# Reviewing a minibinder against a DsrE/DsrF-like protein

The target is a DsrE/DsrF-like family protein from Litorivicinus lipolyticus. Its site combines an exposed edge strand near the C-terminus, a neighbouring helical face and the N-terminus.

Target sequence: MIALVISAPWWERSATKAGLDLAMTLASFDLPFELFIQGQACAMQNRNAPKGHPAKALSSLALYGKSAWFTDTPGDWIEGATLVTAADMNARIRACTQVIRL

Starting binder, 82 residues: GRYRLRYGDIELELTPFDDGRTFTEADLERIDAFVAEKAEAIRRGEPTTIEYEPGIPVSALTFLARIYQARPAAAEEPEIEQ

The binder lays its strand 3 alongside target T97 to R101, while its helix 2 rests against the target surface running from A18 to L31. All structures and binding outcomes here come from computation, and none has been measured. Each mutant is compared with the parent, the best design up to that point. Substitutions are always in the binder, and target residues are identified as such.

## Helix 2 and the edge strand

The first mutant is E46D/V58Q. Loop residue E46 only grazes target T97, while V58 in helix 2 sits against target A18, D21 and L22. The pair comes out behind in the prediction. Q58 gains a hydrogen bond to target T25 but leaves A18, and D46 remains marginal. A polar amide may suit this partly hydrophobic patch less well than valine, though the two substitutions cannot be separated.

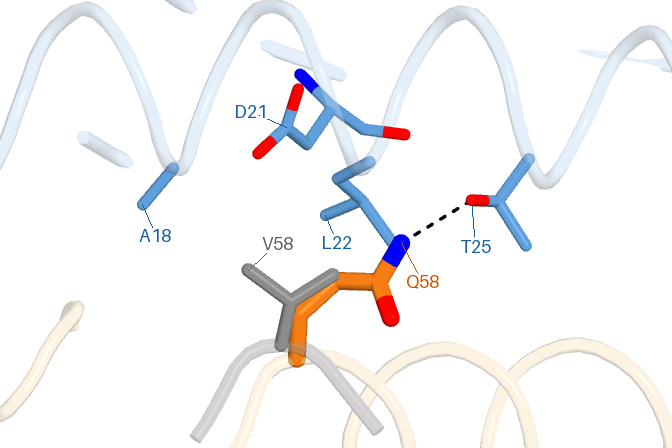
V58Q beside target A18, D21, L22 and T25, with the old side chain gray, the new one orange and target residues blue. Each close-up shows one of several predicted models, with close polar atoms joined by dashes; the text goes by what most predictions agree on, which may be fewer bonds.

L64M alters a helix 2 leucine that just reaches target Q98. It scores above the parent and is carried forward. M64 forms a hydrogen bond with Q98 that involves the backbone, so the flexible, unbranched methionine may let the helix settle better against the edge strand.

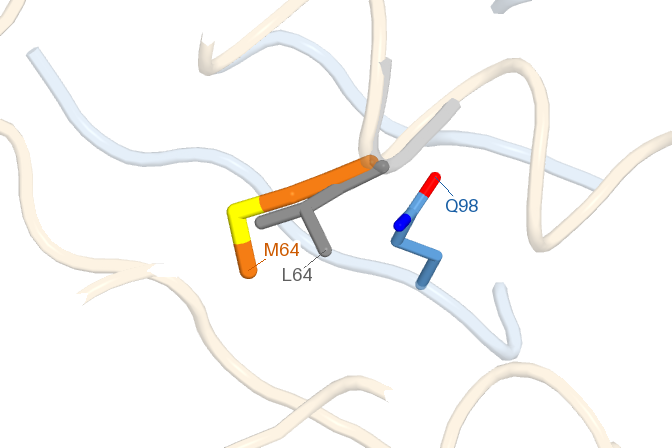
L64M beside target Q98.

I50L/L61V changes two hydrophobic contacts. I50 lies against target Q98 and I100 and makes backbone hydrogen bonds with target V99 and R101, while L61 touches target L22. This mutant falls far behind in the prediction, with no reliable binding arrangement. Leucine lacks the beta branching that favors strands, and valine is shorter and less suited to a helix, so either could be responsible.

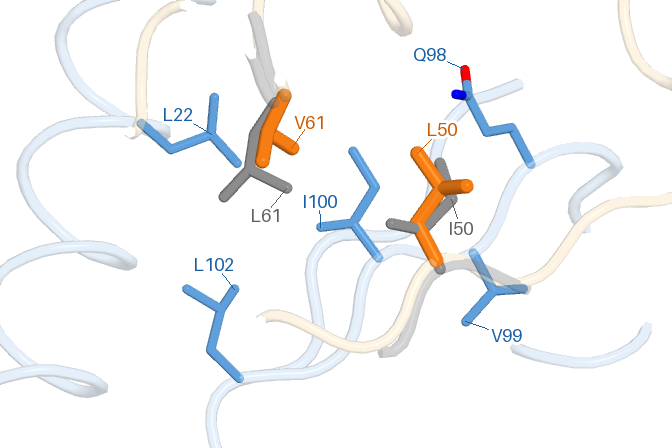
I50L/L61V with target L22, Q98, V99, I100 and L102.

## The binder loops

P47N replaces a proline just before strand 3 that lightly brushes target T97. The mutant scores below the parent. N47 makes fuller contact with T97, and binder Y68 gains a hydrogen bond to it, but binder I50 and M64 lose their contacts with target Q98. Proline's rigidity may help position the strand.

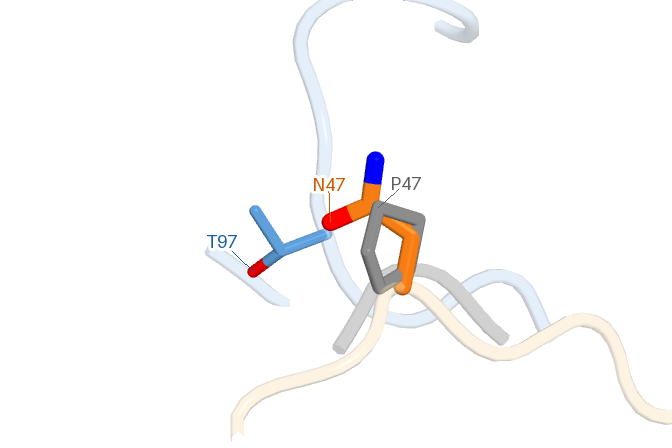
P47N beside target T97.

In D18E/E46N, the aspartate being replaced forms a salt bridge with target K17 near the like-charged target D21, and the glutamate is at the fringe of target T97. The prediction puts this mutant behind. E18 keeps both charge interactions, N46 has no stable contact, and strand 3 loses side-chain contacts with target Q98, V99 and R101. That looser packing may explain the result, but neither substitution can be singled out.

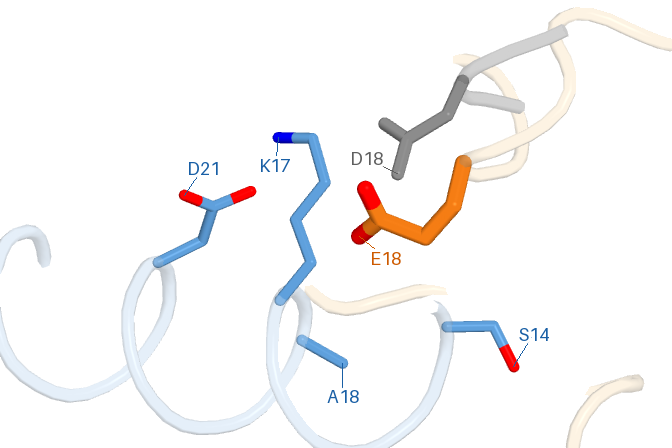
D18E with target S14, K17, A18 and D21.

G45E adds a charged side chain to a loop position that scarcely meets target T97. It scores below the parent. E45 finds no lasting partner, while binder T49 loses target V99 and both I50 and M64 lose target Q98. The loop may need glycine's backbone freedom to lead into the strand.

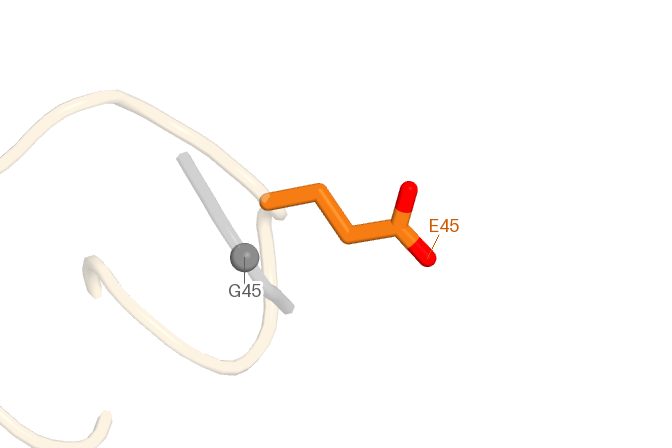
G45E, with no target residue close enough to be drawn.

## Strand 3 and the far end of helix 2

I50R/R66V changes the strand isoleucine beside target Q98 and I100, along with a helix arginine in faint contact with target L31. It comes out far behind, and the prediction yields no dependable complex. A long, charged side chain beside I100 is a plausible cause, although valine could also weaken the helix.

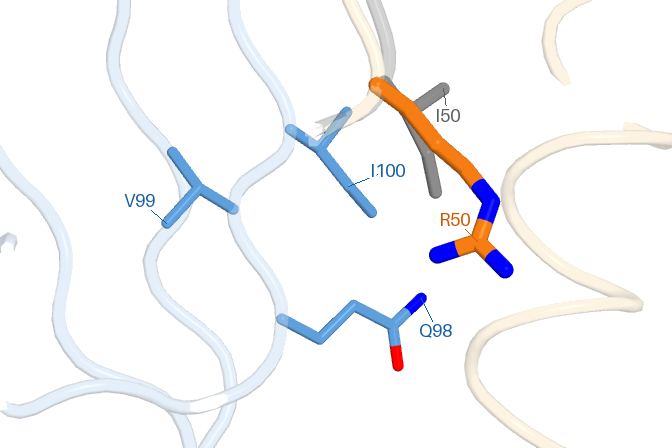
I50R with target Q98, V99 and I100.

A65L enlarges an alanine that lies just within reach of target I2, L26 and Q98. The result scores below the parent. L65 does make hydrophobic contact with target I2, L26 and I100, and binder E46 and T48 gain hydrogen bonds to Q98. However, binder I50 and M64 lose Q98, and T62 loses target T25. The extra bulk appears to displace its neighbours.

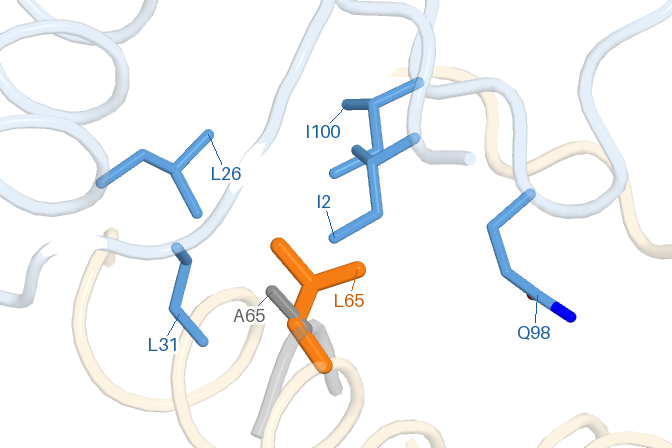
A65L among target I2, L26, L31, Q98 and I100.

R66L/Y68H pairs two helix 2 substitutions. R66 skims target L31, while Y68 touches target M1, I2, T97 and Q98 and hydrogen bonds to the M1 backbone. The mutant comes out ahead in the prediction, and both substitutions join M64 in the parent. H68 keeps M1, I2 and Q98 without the hydrogen bond or T97, L66 still only skims L31, and binder T49 loses target V99. The contacts do not explain the gain, and neither substitution can claim it alone.

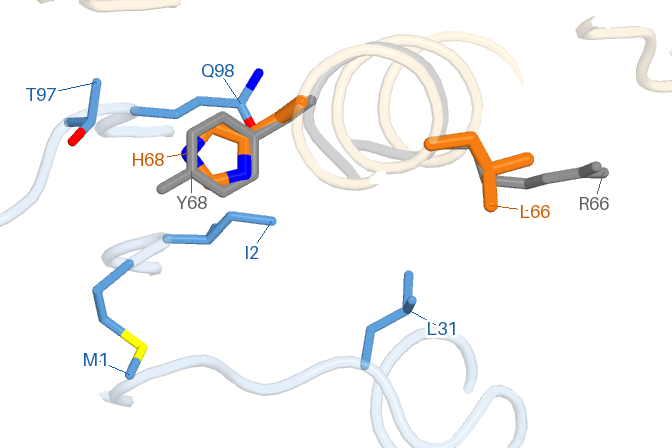
R66L/Y68H with target M1, I2, L31, T97 and Q98.

A65H puts an imidazole ring where alanine sits loosely among target I2, L26, L31 and Q98. It scores far below the parent, and no trustworthy placement emerges. Together with A65L, this suggests that space is limited, and that a rigid, polar ring fits the mostly hydrophobic recess even less well than leucine.

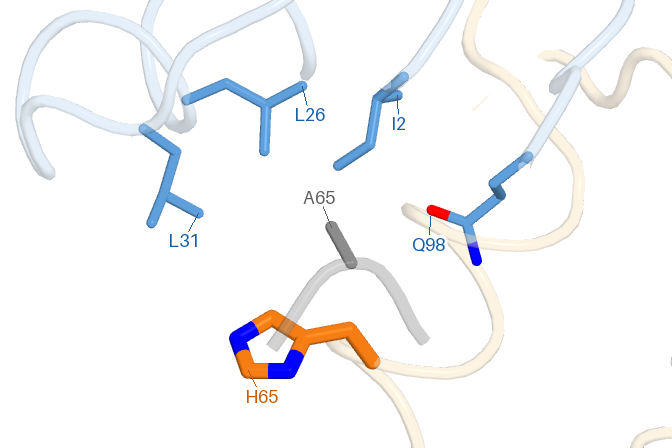
A65H laid onto the parent's pose, with target I2, L26, L31 and Q98.

F63L changes a helix 2 residue that has no consistent target contact. This mutant scores above the parent and takes its place. L63 makes no contact either, but binder T49 regains target V99, and binder D18 is no longer close to the like charge of target D21. The benefit is probably indirect, perhaps through the binder's own packing.

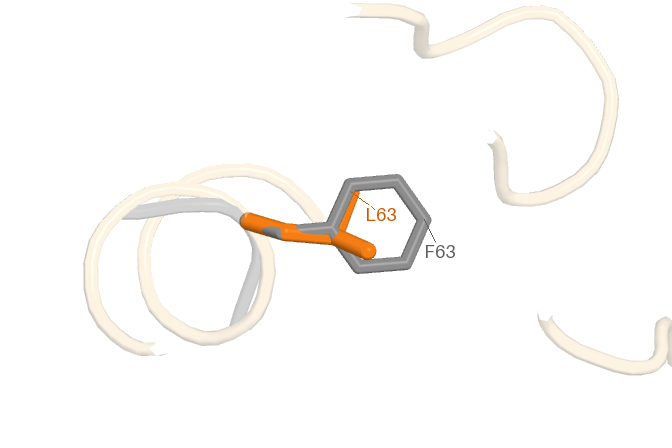
F63L, with no target residue near enough to be shown.

## The paired strands

I50M alone replaces the isoleucine that meets target Q98 and I100 and pairs with the backbone of target V99 and R101. It comes out behind in the prediction. M50 preserves all those contacts. Elsewhere, binder L61 gains target I100 and H68 bonds to target T97, while L66 loses the contact with target L31 that it makes in this parent. The contacts give no clear cause, but all three replacements tried at position 50 give up beta branching, which may steady the strand.

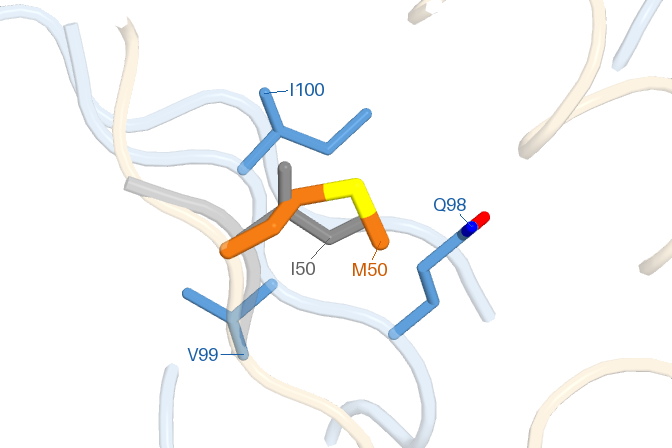
I50M with target Q98, V99 and I100.

E51P replaces a strand glutamate that rests against target R101. The mutant scores far below the parent. P51 hardly reaches R101, binder Y52 loses target A18, and T62 loses target F29, although L61 and H68 gain the same contacts as with I50M. Proline restricts the backbone and lacks an amide hydrogen, so it probably distorts the strand, besides removing an acid beside the arginine.

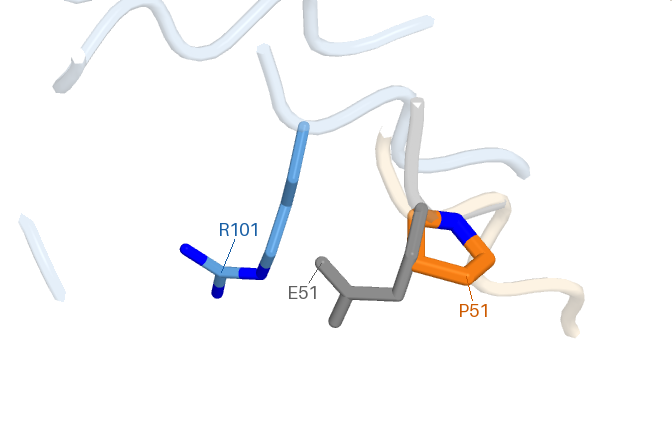
E51P beside target R101.

## Along the target's helical face

D18Q removes the charge from the binder's salt bridge with target K17. In the prediction it lands far behind. Q18 leaves K17, touches target S14 and A18, and hydrogen bonds to target D21. Since this substitution is made alone, it suggests that the ion pair is worth more than the neutral contacts replacing it.

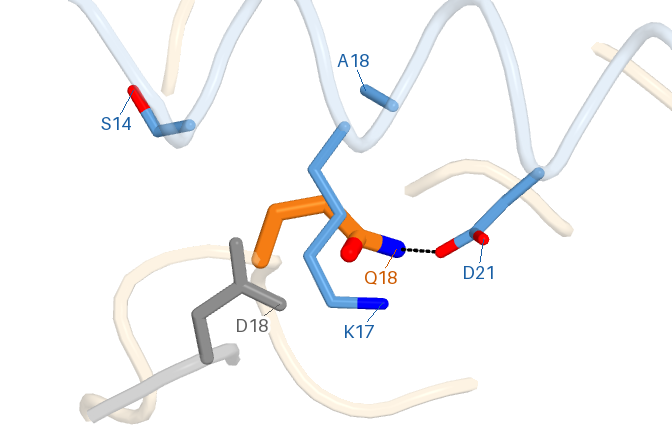
D18Q, with the old binder laid onto the new pose, near target S14, K17, A18 and D21.

E46Y/L61Y introduces tyrosines at the loop position near target T97 and the helix position against target L22. It scores below the parent. Y46 remains peripheral and Y61 keeps L22, while binder H68 gains a hydrogen bond to T97 and T49 loses target V99. The larger ring at 61 may nudge the strand, but the substitution at 46 could also contribute.

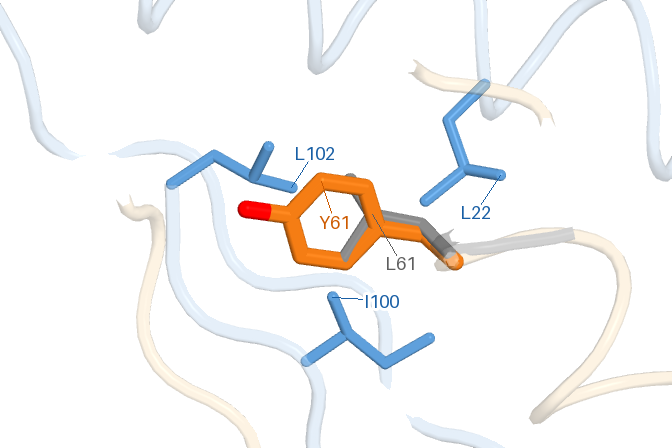
L61Y with target L22, I100 and L102.

Q69N shortens by one methylene a helix 2 glutamine that lies against target L31. The mutant comes out far behind in the prediction. N69 still touches L31, so the contacts do not account for so large a drop. Asparagine's shorter reach or weaker helix preference may play a part.

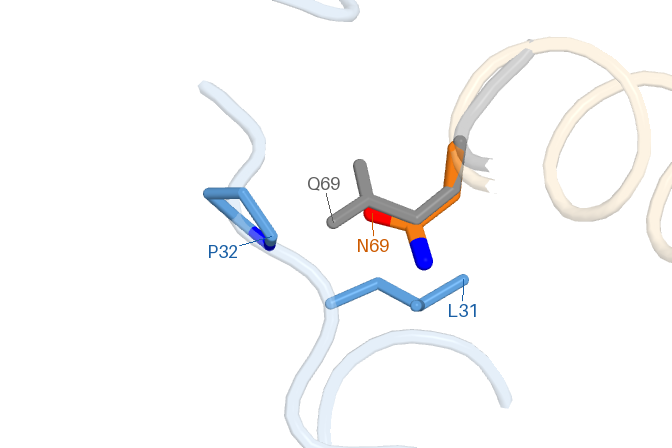
Q69N near target L31 and P32.

## What the target favors

The best design overall carries F63L/L64M/R66L/Y68H, all in helix 2. It scores far above the starting binder, and its interface is predicted with confidence.

Final binder: GRYRLRYGDIELELTPFDDGRTFTEADLERIDAFVAEKAEAIRRGEPTTIEYEPGIPVSALTLMALIHQARPAAAEEPEIEQ

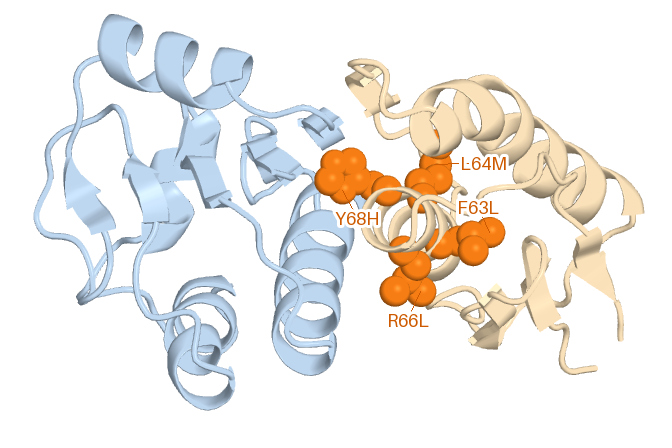
The whole final complex, with the target pale blue, the binder pale orange and the side chains that differ from the start as orange spheres.

The predictions favor an undisturbed strand pairing, with binder T48, I50 and Y52 making backbone hydrogen bonds to target T97, V99 and R101. They prefer isoleucine at 50, glutamate over proline at 51, and the original G45 and P47 leading into the strand. Binder Y52, never varied, also covers target A15, A18 and L102.

On the helical face, they favor an acid at binder position 18 for target K17. The best design keeps modest hydrophobic residues, V58 and L61, against target L22, though these were changed only in pairs. Binder T62 meets target T25 and F29, position 65 does best as a small alanine, and glutamine is preferred to asparagine at 69 against target L31. Leucine at 63 and methionine at 64 each help the prediction, while L66 and H68 are supported only together.

The changes to avoid are bulk at 65, proline in the strand and loss of the charge at 18. Added contacts alone are a poor guide: a new hydrogen bond from binder position 68 to target T97 appears repeatedly in mutants that score below their parents.